Scientist: The target is a DNA methyltransferase from Mycobacteriaceae, possibly just one domain of it: MRADTAVVSPLAERTAGAQEAAARIAGMLPDHTHYVQLQSGGLEVLLHKPPSQAETINDTGLDIVTFWRVLRDRPHDLARVCTLTPLSRIEFDTARGSGSYLGVSDLEAARRVWVLLSQSADGPARLRPQWRGIRRRRQHTEPRADIATMETLAQRLKEVTLECQPAVNVVEAHSGRSGVCFYADLRANQFGAQGADPGAAFRPGPDVLLSALAKTKAAVVVRVDHTGVEMTAPPGWAQAALTVQSGHPVRLWSNRPLPVQQPLFDVDPAAAGKETP

The starting design is a 94-residue minibinder: NDLMRKYLKMIEKYVEKLEKRKKRRKDDDDDDDDDDDDDDSAASRARRAADDRSILERLLMYANFFKAENKNSDDKKLKKMIRKLIKKIRKALR

Backbone model:
């Protein structure tokens, strides 16, 4: 199977180069037997990595966790109800309503998450989503390609553990296990920051989550190319800056070596000068 | 904290609604409706009951999230509200 071209997450970031960035990040993860992602996003990194023995995805948004659980467990039902849903301001406004997910079935809650994020003007990474309206079609491809991949995604998620816990608690709970690699995307305006679900309001600031991650002995990789606050890498952490072919910026910090770039402190000017005959 | 109290109250509202539906199903056990034209099959009723249980399990997950988020809080009133809500949901699930 051509995993990199066949799998479009229904909640994927829709910016140019997002899939390439995810593939590059997945290829840079330290060896691990347990992958723990602290905020789910669109799961692009998970979908580009080989499955490991144990995989845990956490998000503080109950709506987002519900969506992934329904996709994993009922992909045919979810695809059907999403296919039948029109592009509609009324559908979007219903999905955006405060607490709209709480009293409805799991399937309807998941459908509303899909509506909110697929019909938002700026895609899933907006703090206060606006309805995108009717867009003129510019492509010959179907606008519902994300629906078509739901069965494939369900198979990939079959053995994935989905949690809804404060992210710092997940770090603490998993830090004592051997073979753990934590991944967290600390960029501002992350997926799930929508205003309808209080879980987004309880997402830790990127500095708070990084501070918790700096204490673990487990492997950690964080994405930091636009955090919205000033941050510095913890002492001794490796840093990488990747230029993907699309020009989409990728900046990573890790408490393990990163294979494409070494931290600048590892380049000793005196030693480098003596290497040349 | 005001946003959290708002959501806890919404959760409680839905728990009470689901408790009423469960009680109505129990009271109707002896009055089983055998209408010949009833579209409400036993399978459909079982599915609706399973859906309600699944909603309660999701609400419990969220109440437990609020408990974890407030583990070290000094707000005793909020902690009591969360604890009472969790107890109510667990009772509804029994």
């Amino acid at each position: 199977m051509r995993a990199d071209t066949a799998v479009v997450s229904p909640l994927a970031e829709r910016t140019a180069g997002a899939q390439e960035a995810a593939a590059r990040i997945a290829g840079m993860l330290p060896d691990h037997t347990h992958y723990v992602q602290l905020q789910s996003g669109g799961l692009e990194v998970l979908l580009h990595k080989p499955p490991s023995q144990a995989e845990t995805i956490n998000d503080t948004g109950l709506d987002i966790v519900t969506f992934w659980r329904v996709l994993r467990d009922r992909p045919h039902d979810l695809a059907r109800v999403c296919t039948l849903t029109p592009l509609s301001r009324i559908e979007f406004d219903t999905a955006r309503g405060s607490g709209s997910y709480l009293g409805v079935s799991d399937l309807e809650a998941a459908r509303r998450v899909w509506v909110l994020l697929s019909q938002s003007a700026d895609g899933p990474a907006r703090l206060r989503p606006q309805w995108r309206g009717i867009r003129r079609r510019r492509q010959h491809t179907e606008p519902r390609a994300d629906i078509a991949t739901m069965e494939t995604l369900a198979q990939r998620l079959k053995e994935v553990t989905l949690e809804c816990q404060p992210a710092v608690n997940v770090v603490e709970a998993h830090s004592g296990r051997s073979g753990v690699c934590f991944y967290a995307d600390l960029r501002a305006n992350q997926f799930g920051a929508q205003g309808a679900d209080p879980g987004a309001a309880f997402r830790p600031g990127p500095d708070v989550l990084l501070s918790a991650l700096a204490k673990t002995k487990a492997a950690v990789v964080v994405r930091v190319d636009h955090t919205g606050v000033e941050m510095t890498a913890p002492p001794g952490w490796a840093q990488a800056a990747l230029t993907v072919q699309s020009g989409h910026p990728v900046r990573l910090w890790s408490n393990r070596p990163l294979p494409v770039q070494q931290p600048l402190f590892d380049v000793d000017p005196a030693a480098a000068g003596k290497e040349t005959p | 904290n005001d946003l959290m109290r708002k959501y806890l109250k919404m959760i409680e509202k839905y728990v009470e609604k689901l408790e009423k539906r469960k009680k109505r199903r129990k009271d109707d056990d002896d009055d089983d409706d055998d209408d010949d034209d009833d579209d409400d099959s036993a399978a459909s009723r079982a599915r609706r009951a399973a859906d309600d249980r699944s909603i309660l399990e999701r609400l419990l997950m969220y109440a437990n999230f609020f408990k974890a988020e407030n583990k070290n809080s000094d707000d005793k009133k909020l902690k009591k509200m969360i604890r009472k809500l969790i107890k109510k949901i667990r009772k509804a699930l029994r």

Where do they meet?

Colleague: Two binder helices cover a site that includes the target's Leu62, Leu102, Asp106, Pro166, Pro198 and Phe202. Every structure and outcome here is a computed prediction, with no measurement behind it.

Scientist: The first step changes binder phenylalanine 65 to glutamine, phenylalanine 66 to tryptophan and glutamate 69 to histidine. Phe65 rests on target Thr60, Gln165, Pro166 and Phe202, Phe66 touches Phe202, and Glu69 grazes that patch. What happens?

Colleague: Predicted binding is far weaker, with no reliable placement of the binder. Polar glutamine may suit this greasy patch poorly, though any of the edits could be responsible.

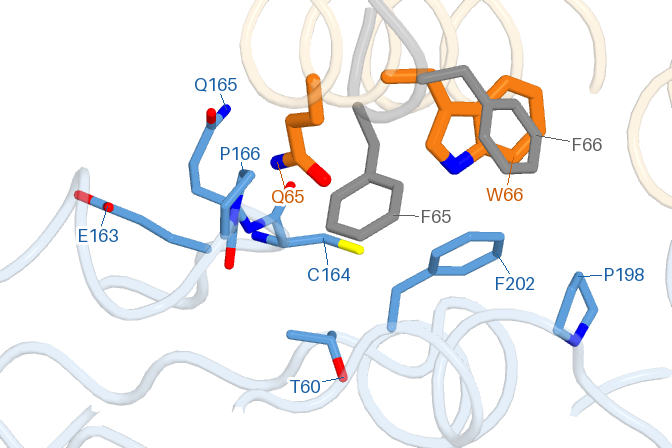
Phenylalanine 65 to glutamine and phenylalanine 66 to tryptophan, overlaid on the earlier pose near target Pro166 and Phe202, with old side chains gray, new ones orange and target residues blue. The close-ups each come from a single predicted structure, whose polar contacts are dashed; a bond that most other predictions lack is treated as absent in the text.

Scientist: Again from the start, what about serine 54 to glycine and phenylalanine 65 to leucine? Ser54 hydrogen-bonds to target Asp106.

Colleague: The pair is predicted to be beneficial and becomes the incumbent. Gly54 gives up that bond, while Leu65 keeps phenylalanine's partners. Binder Ile11 gains target Leu102, and binder Phe66 gains Pro198, though some other contacts go. A smaller hydrophobe may let the helices settle better, but neither edit is tested alone.

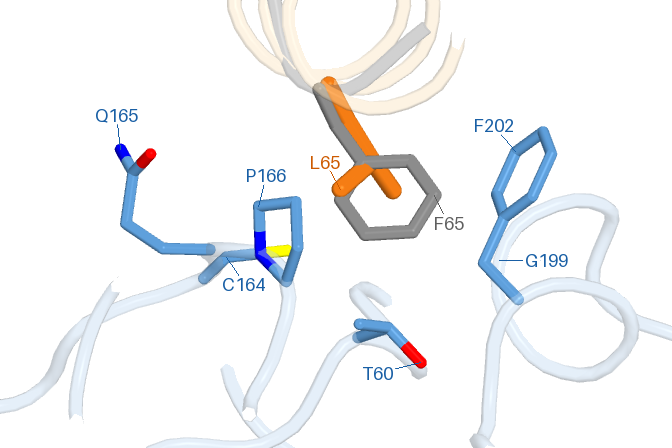
Phenylalanine 65 to leucine, beside target Thr60, Gln165, Pro166 and Phe202.

Scientist: Next come methionine 4 to tryptophan, aspartate 51 to leucine and arginine 58 to valine. Met4 touches target Phe202, and Asp51 touches Ser105. Arg58 lies against target Leu62 and Thr66, hydrogen-bonds to the backbone of Tyr101 and Val104, and forms a salt bridge with Asp106.

Colleague: This is a much poorer predicted binder, lacking a dependable pose. Valine cannot supply arginine's polar network, which is one plausible cause.

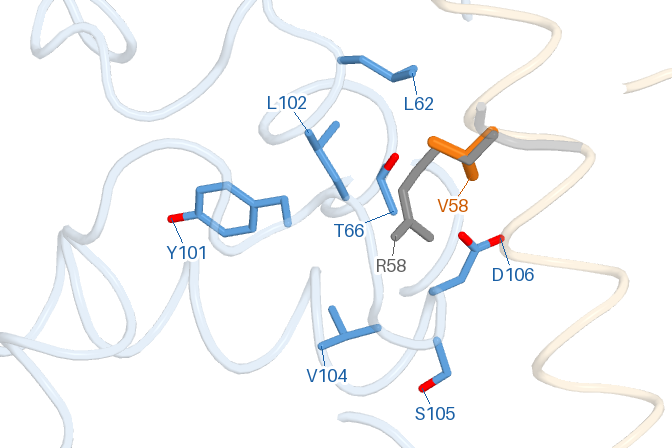
Arginine 58 to valine, overlaid on the earlier pose near target Tyr101, Val104 and Asp106.

Scientist: And isoleucine 11 to tryptophan, arginine 58 to leucine and glutamate 69 to tyrosine? Ile11 meets target Leu102, Arg58 holds that network, and Glu69 now rests on Pro166 and Phe202.

Colleague: The predicted effect is strongly negative, and no convincing pose emerges. Leucine offers no charge or side-chain hydrogen bonds, and the new aromatics might also crowd the interface.

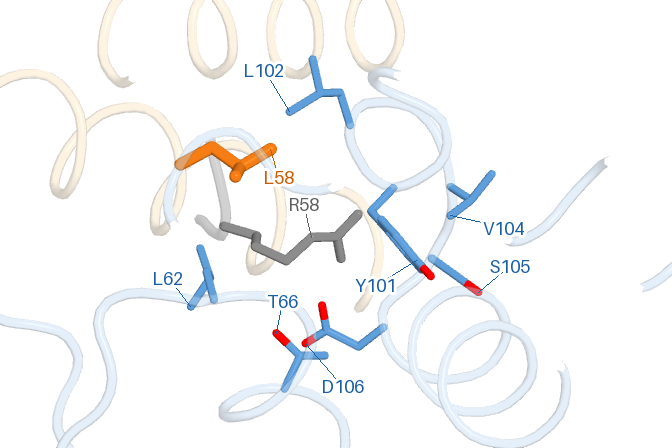
Arginine 58 to leucine, overlaid on the earlier pose near target Leu62, Thr66 and Asp106.

Scientist: Suppose we take tyrosine 7 to phenylalanine, leucine 59 to valine and leucine 65 to phenylalanine. Tyr7 hydrogen-bonds to target Ser98 and touches Pro198, Leu59 contacts Leu102, and Leu65 covers the Pro166 patch.

Colleague: Expect a far weaker binder. Phe65 keeps the same partners, but Phe7 lacks the bonding hydroxyl, Val59 hardly reaches target Leu102, and binder Ile11 loses it. Thinner coverage of Leu102 probably contributes.

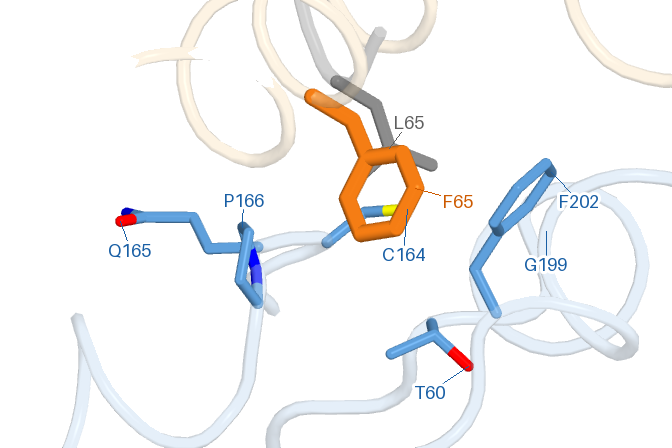
Leucine 65 to phenylalanine, beside target Thr60, Pro166 and Phe202.

Scientist: How about methionine 10 to alanine, arginine 47 to phenylalanine and arginine 58 to alanine? Met10 touches target Leu102, Arg47 sits near the like-charged target Arg74, and Arg58 pairs with Asp106.

Colleague: Together they are predicted to be highly deleterious. Ala10 still touches Leu102, and Phe47 finds no stable partner. The binder shifts and Ala58 meets target Cys164 instead, suggesting that arginine's network helps fix the pose.

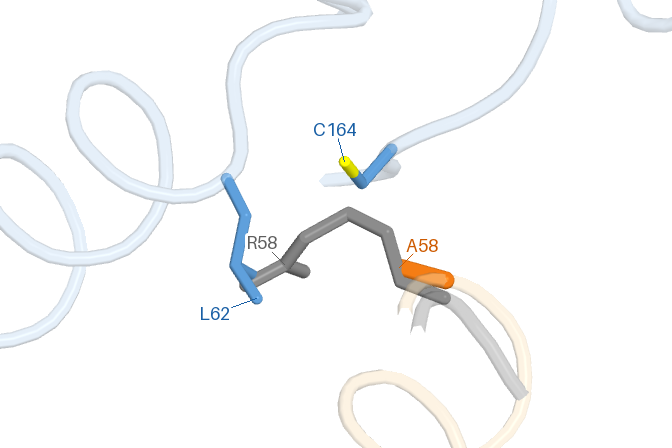
Arginine 58 to alanine, with the old binder overlaid on the new pose near target Leu62 and Cys164.

Scientist: Another step combines tyrosine 14 to histidine, arginine 58 to aspartate and tyrosine 62 to leucine. Tyr14 touches target Leu102 and Gly103, and Arg58 has its usual partners. Tyr62 contacts target Leu62, Leu102 and Pro198 and hydrogen-bonds to Asp197.

Colleague: Predicted binding falls sharply, leaving no trustworthy pose. Aspartate would put a negative charge near target Asp106, and leucine cannot bond to Asp197. Either could matter.

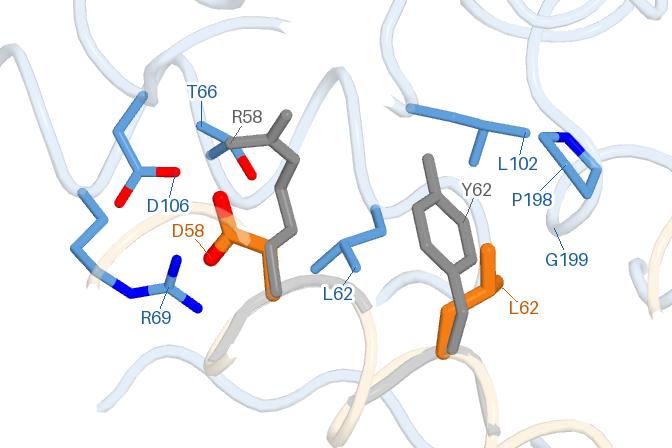
Arginine 58 to aspartate and tyrosine 62 to leucine, overlaid on the earlier pose near target Leu102, Asp106 and Pro198.

Scientist: What of phenylalanine 66 to isoleucine with alanine 68 to phenylalanine? Phe66 spans target Pro198 and Phe202, and Ala68 touches Pro166.

Colleague: That makes a poorer predicted binder. Phe68 adds target Asn169, but Ile66 loses Pro198, and the binder's Tyr7 bond to Ser98 and Ile11 contact with Leu102 disappear. Those losses may outweigh the gain.

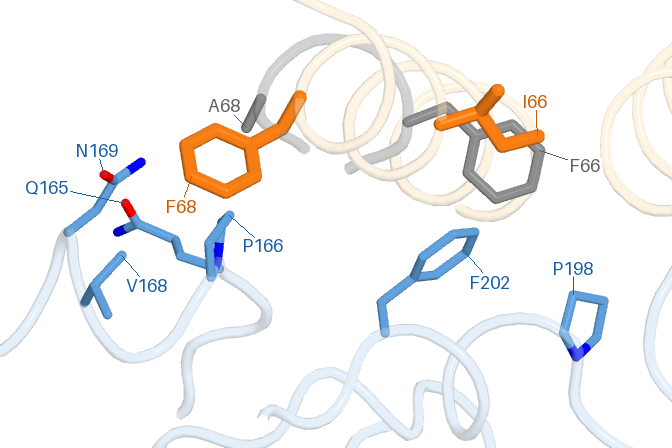
Alanine 68 to phenylalanine and phenylalanine 66 to isoleucine, beside target Pro166, Asn169, Pro198 and Phe202.

Scientist: Now isoleucine 55 to tyrosine and glutamate 69 to leucine. Ile55 lies along target Gly103, Val104 and Ser105, while Glu69 meets Pro166 and Phe202.

Colleague: Predicted binding is much weaker. Leu69 keeps its partners, but Tyr55 retains only Gly103. Binder Leu59 and Leu65 also lose target Leu102 and Phe202, respectively. The ring may fit that loop badly and unseat the helix.

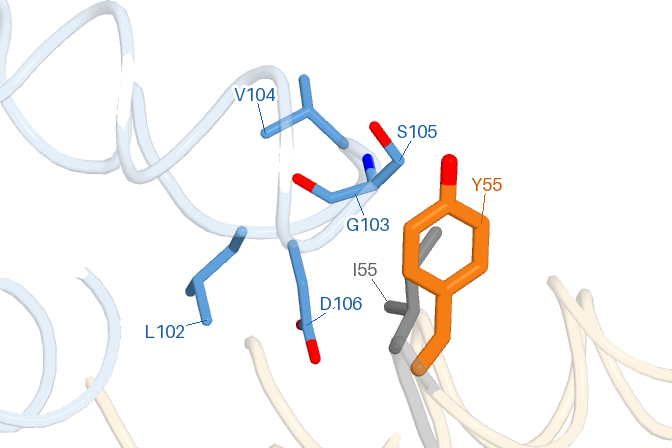
Isoleucine 55 to tyrosine, beside target Gly103, Val104 and Ser105.

Scientist: And glycine 54 to methionine with phenylalanine 66 to tyrosine? Gly54 just brushes target Asp106, and Phe66 sits on Pro198 and Phe202.

Colleague: The predicted effect is severely negative, and the binder has no credible placement. Methionine may be too bulky there, or tyrosine's hydroxyl may be unwelcome in a nonpolar spot.

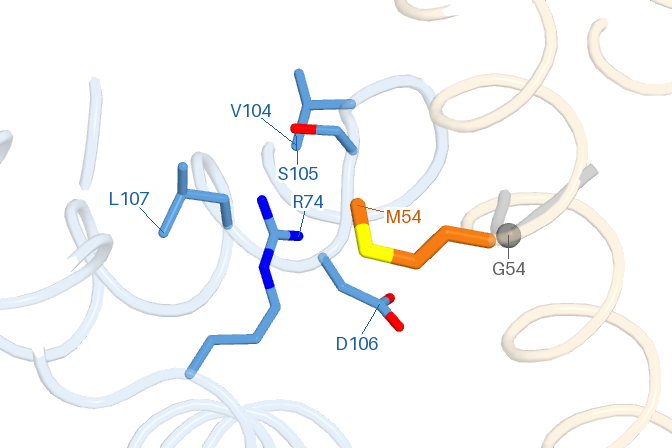
Glycine 54 to methionine, overlaid on the earlier pose near target Ser105 and Asp106.

Scientist: Consider arginine 58 to tyrosine and alanine 68 to leucine. Arg58 bonds to target Tyr101, Val104 and Asp106, and Ala68 contacts Pro166.

Colleague: This is predicted to be about neutral, so the incumbent stays. The pose is different, though. Tyr58 hydrogen-bonds to the backbone of target Thr60 and lies against Cys164, Gln165, Pro166 and Phe202, while Leu68 has no consistent contact. A different arrangement apparently compensates for losing arginine.

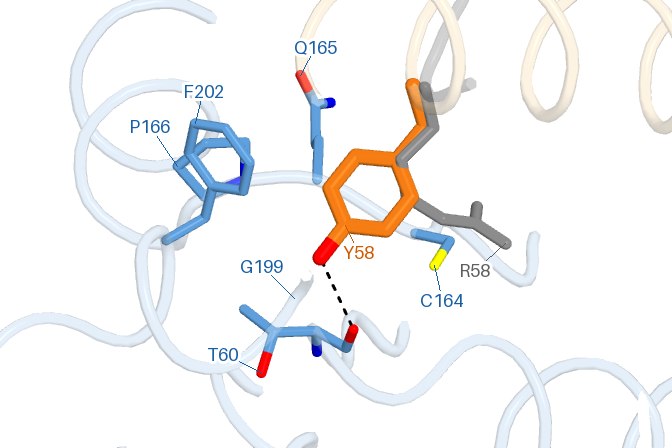
Arginine 58 to tyrosine, with the old binder overlaid on the new pose near target Thr60, Pro166 and Phe202.

Scientist: What about methionine 10 to tyrosine, arginine 47 to tyrosine and isoleucine 55 to histidine? The old residues neighbor target Leu102, Arg74 and the Gly103 to Ser105 stretch, respectively.

Colleague: The result is expected to be a weaker binder. Yet Tyr10 keeps Leu102, Tyr47 hydrogen-bonds to Arg74, binder Asp51 gains a salt bridge there, and His55 bonds to the target backbone. Position 55 loses Ser105 and binder Tyr7 loses its Ser98 bond, but the contacts don't clearly explain the decline.

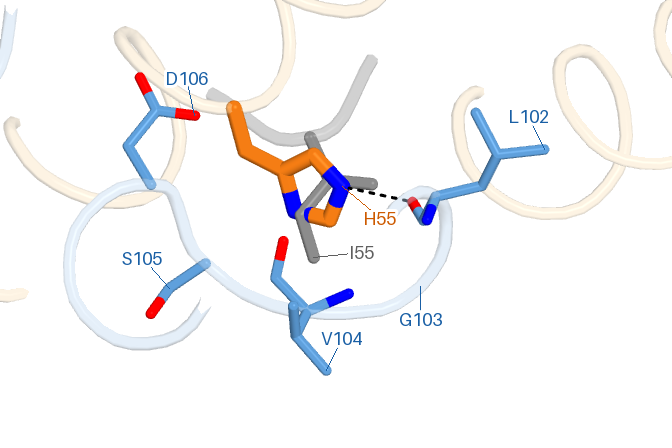
Isoleucine 55 to histidine, beside target Leu102, Gly103 and Val104.

Scientist: Then leucine 59 to valine and glutamate 69 to tryptophan? Leu59 touches target Leu102, and Glu69 touches Pro166 and Phe202.

Colleague: They are predicted to be strongly deleterious. Trp69 reaches nothing new, and binder Phe66 loses Pro198. As before, Val59 scarcely meets Leu102 and binder Ile11 loses it, so valine may be too short.

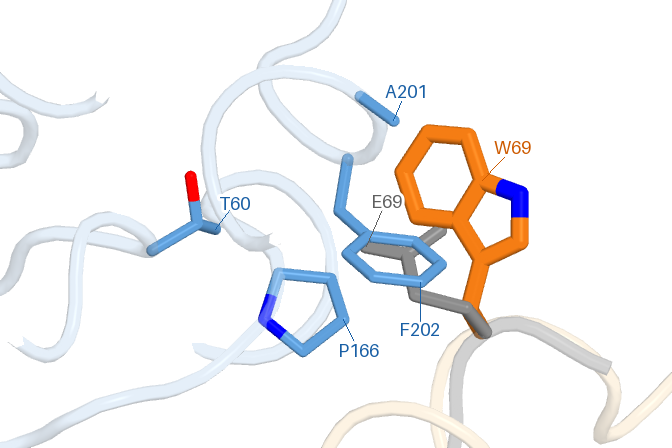
Glutamate 69 to tryptophan, beside target Pro166 and Phe202.

Scientist: Take tyrosine 14 to asparagine, methionine 61 to isoleucine and alanine 68 to phenylalanine. Tyr14 rests on target Leu102 and Gly103, Met61 on target Leu62, and Ala68 on Pro166.

Colleague: Predicted binding is stronger, making this the incumbent. Asn14 largely withdraws, Ile61 adds target Cys164, and Phe68 adds Val168. Broader nonpolar packing may help, although Phe68 also appeared in a poorer predicted binder, alongside Ile66, and cannot take sole credit.

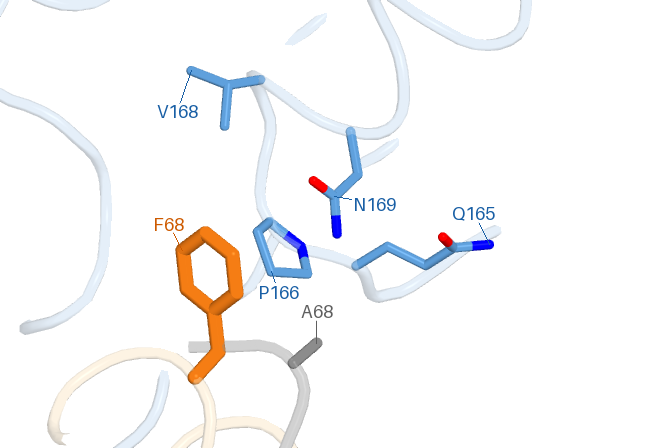
Alanine 68 to phenylalanine, beside target Pro166 and Val168.

Scientist: Which design is best overall?

Colleague: That one, carrying Asn14, Gly54, Ile61, Leu65 and Phe68. It is a far better predicted binder than the start, with a confidently modelled interface: NDLMRKYLKMIEKNVEKLEKRKKRRKDDDDDDDDDDDDDDSAASRARRAADDRGILERLLIYANLFKFENKNSDDKKLKKMIRKLIKKIRKALR

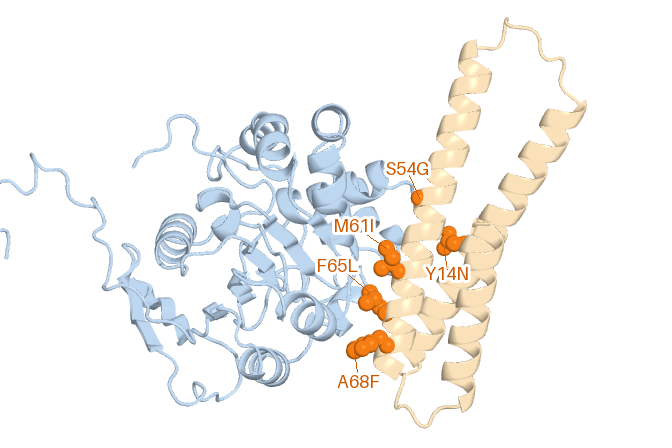
The final complex, with the target pale blue, the binder pale orange and side chains that differ from the start as orange spheres.

Scientist: So what does this target want?

Colleague: In this pose, the predictions favor binder Arg58 bonding to target Asp106 and the nearby backbone, and binder Tyr62 bonding to Asp197. Binder Tyr7 contacts Pro198, its hydrogen bond now going to the Gly195 backbone. Around these they favor hydrophobes: Met10, Ile11 and Leu59 on target Leu102, Ile55 along the adjoining loop, Ile61 on target Leu62, and Leu65, Phe66 and Phe68 across Pro166, Val168, Pro198 and Phe202.

They disfavor designs with aliphatic or acidic residues at binder position 58, valine at 59, bulk at 54, rings at 55, or replacements for Phe66 or Glu69. Since the edits all came in groups, each of these preferences is an inference.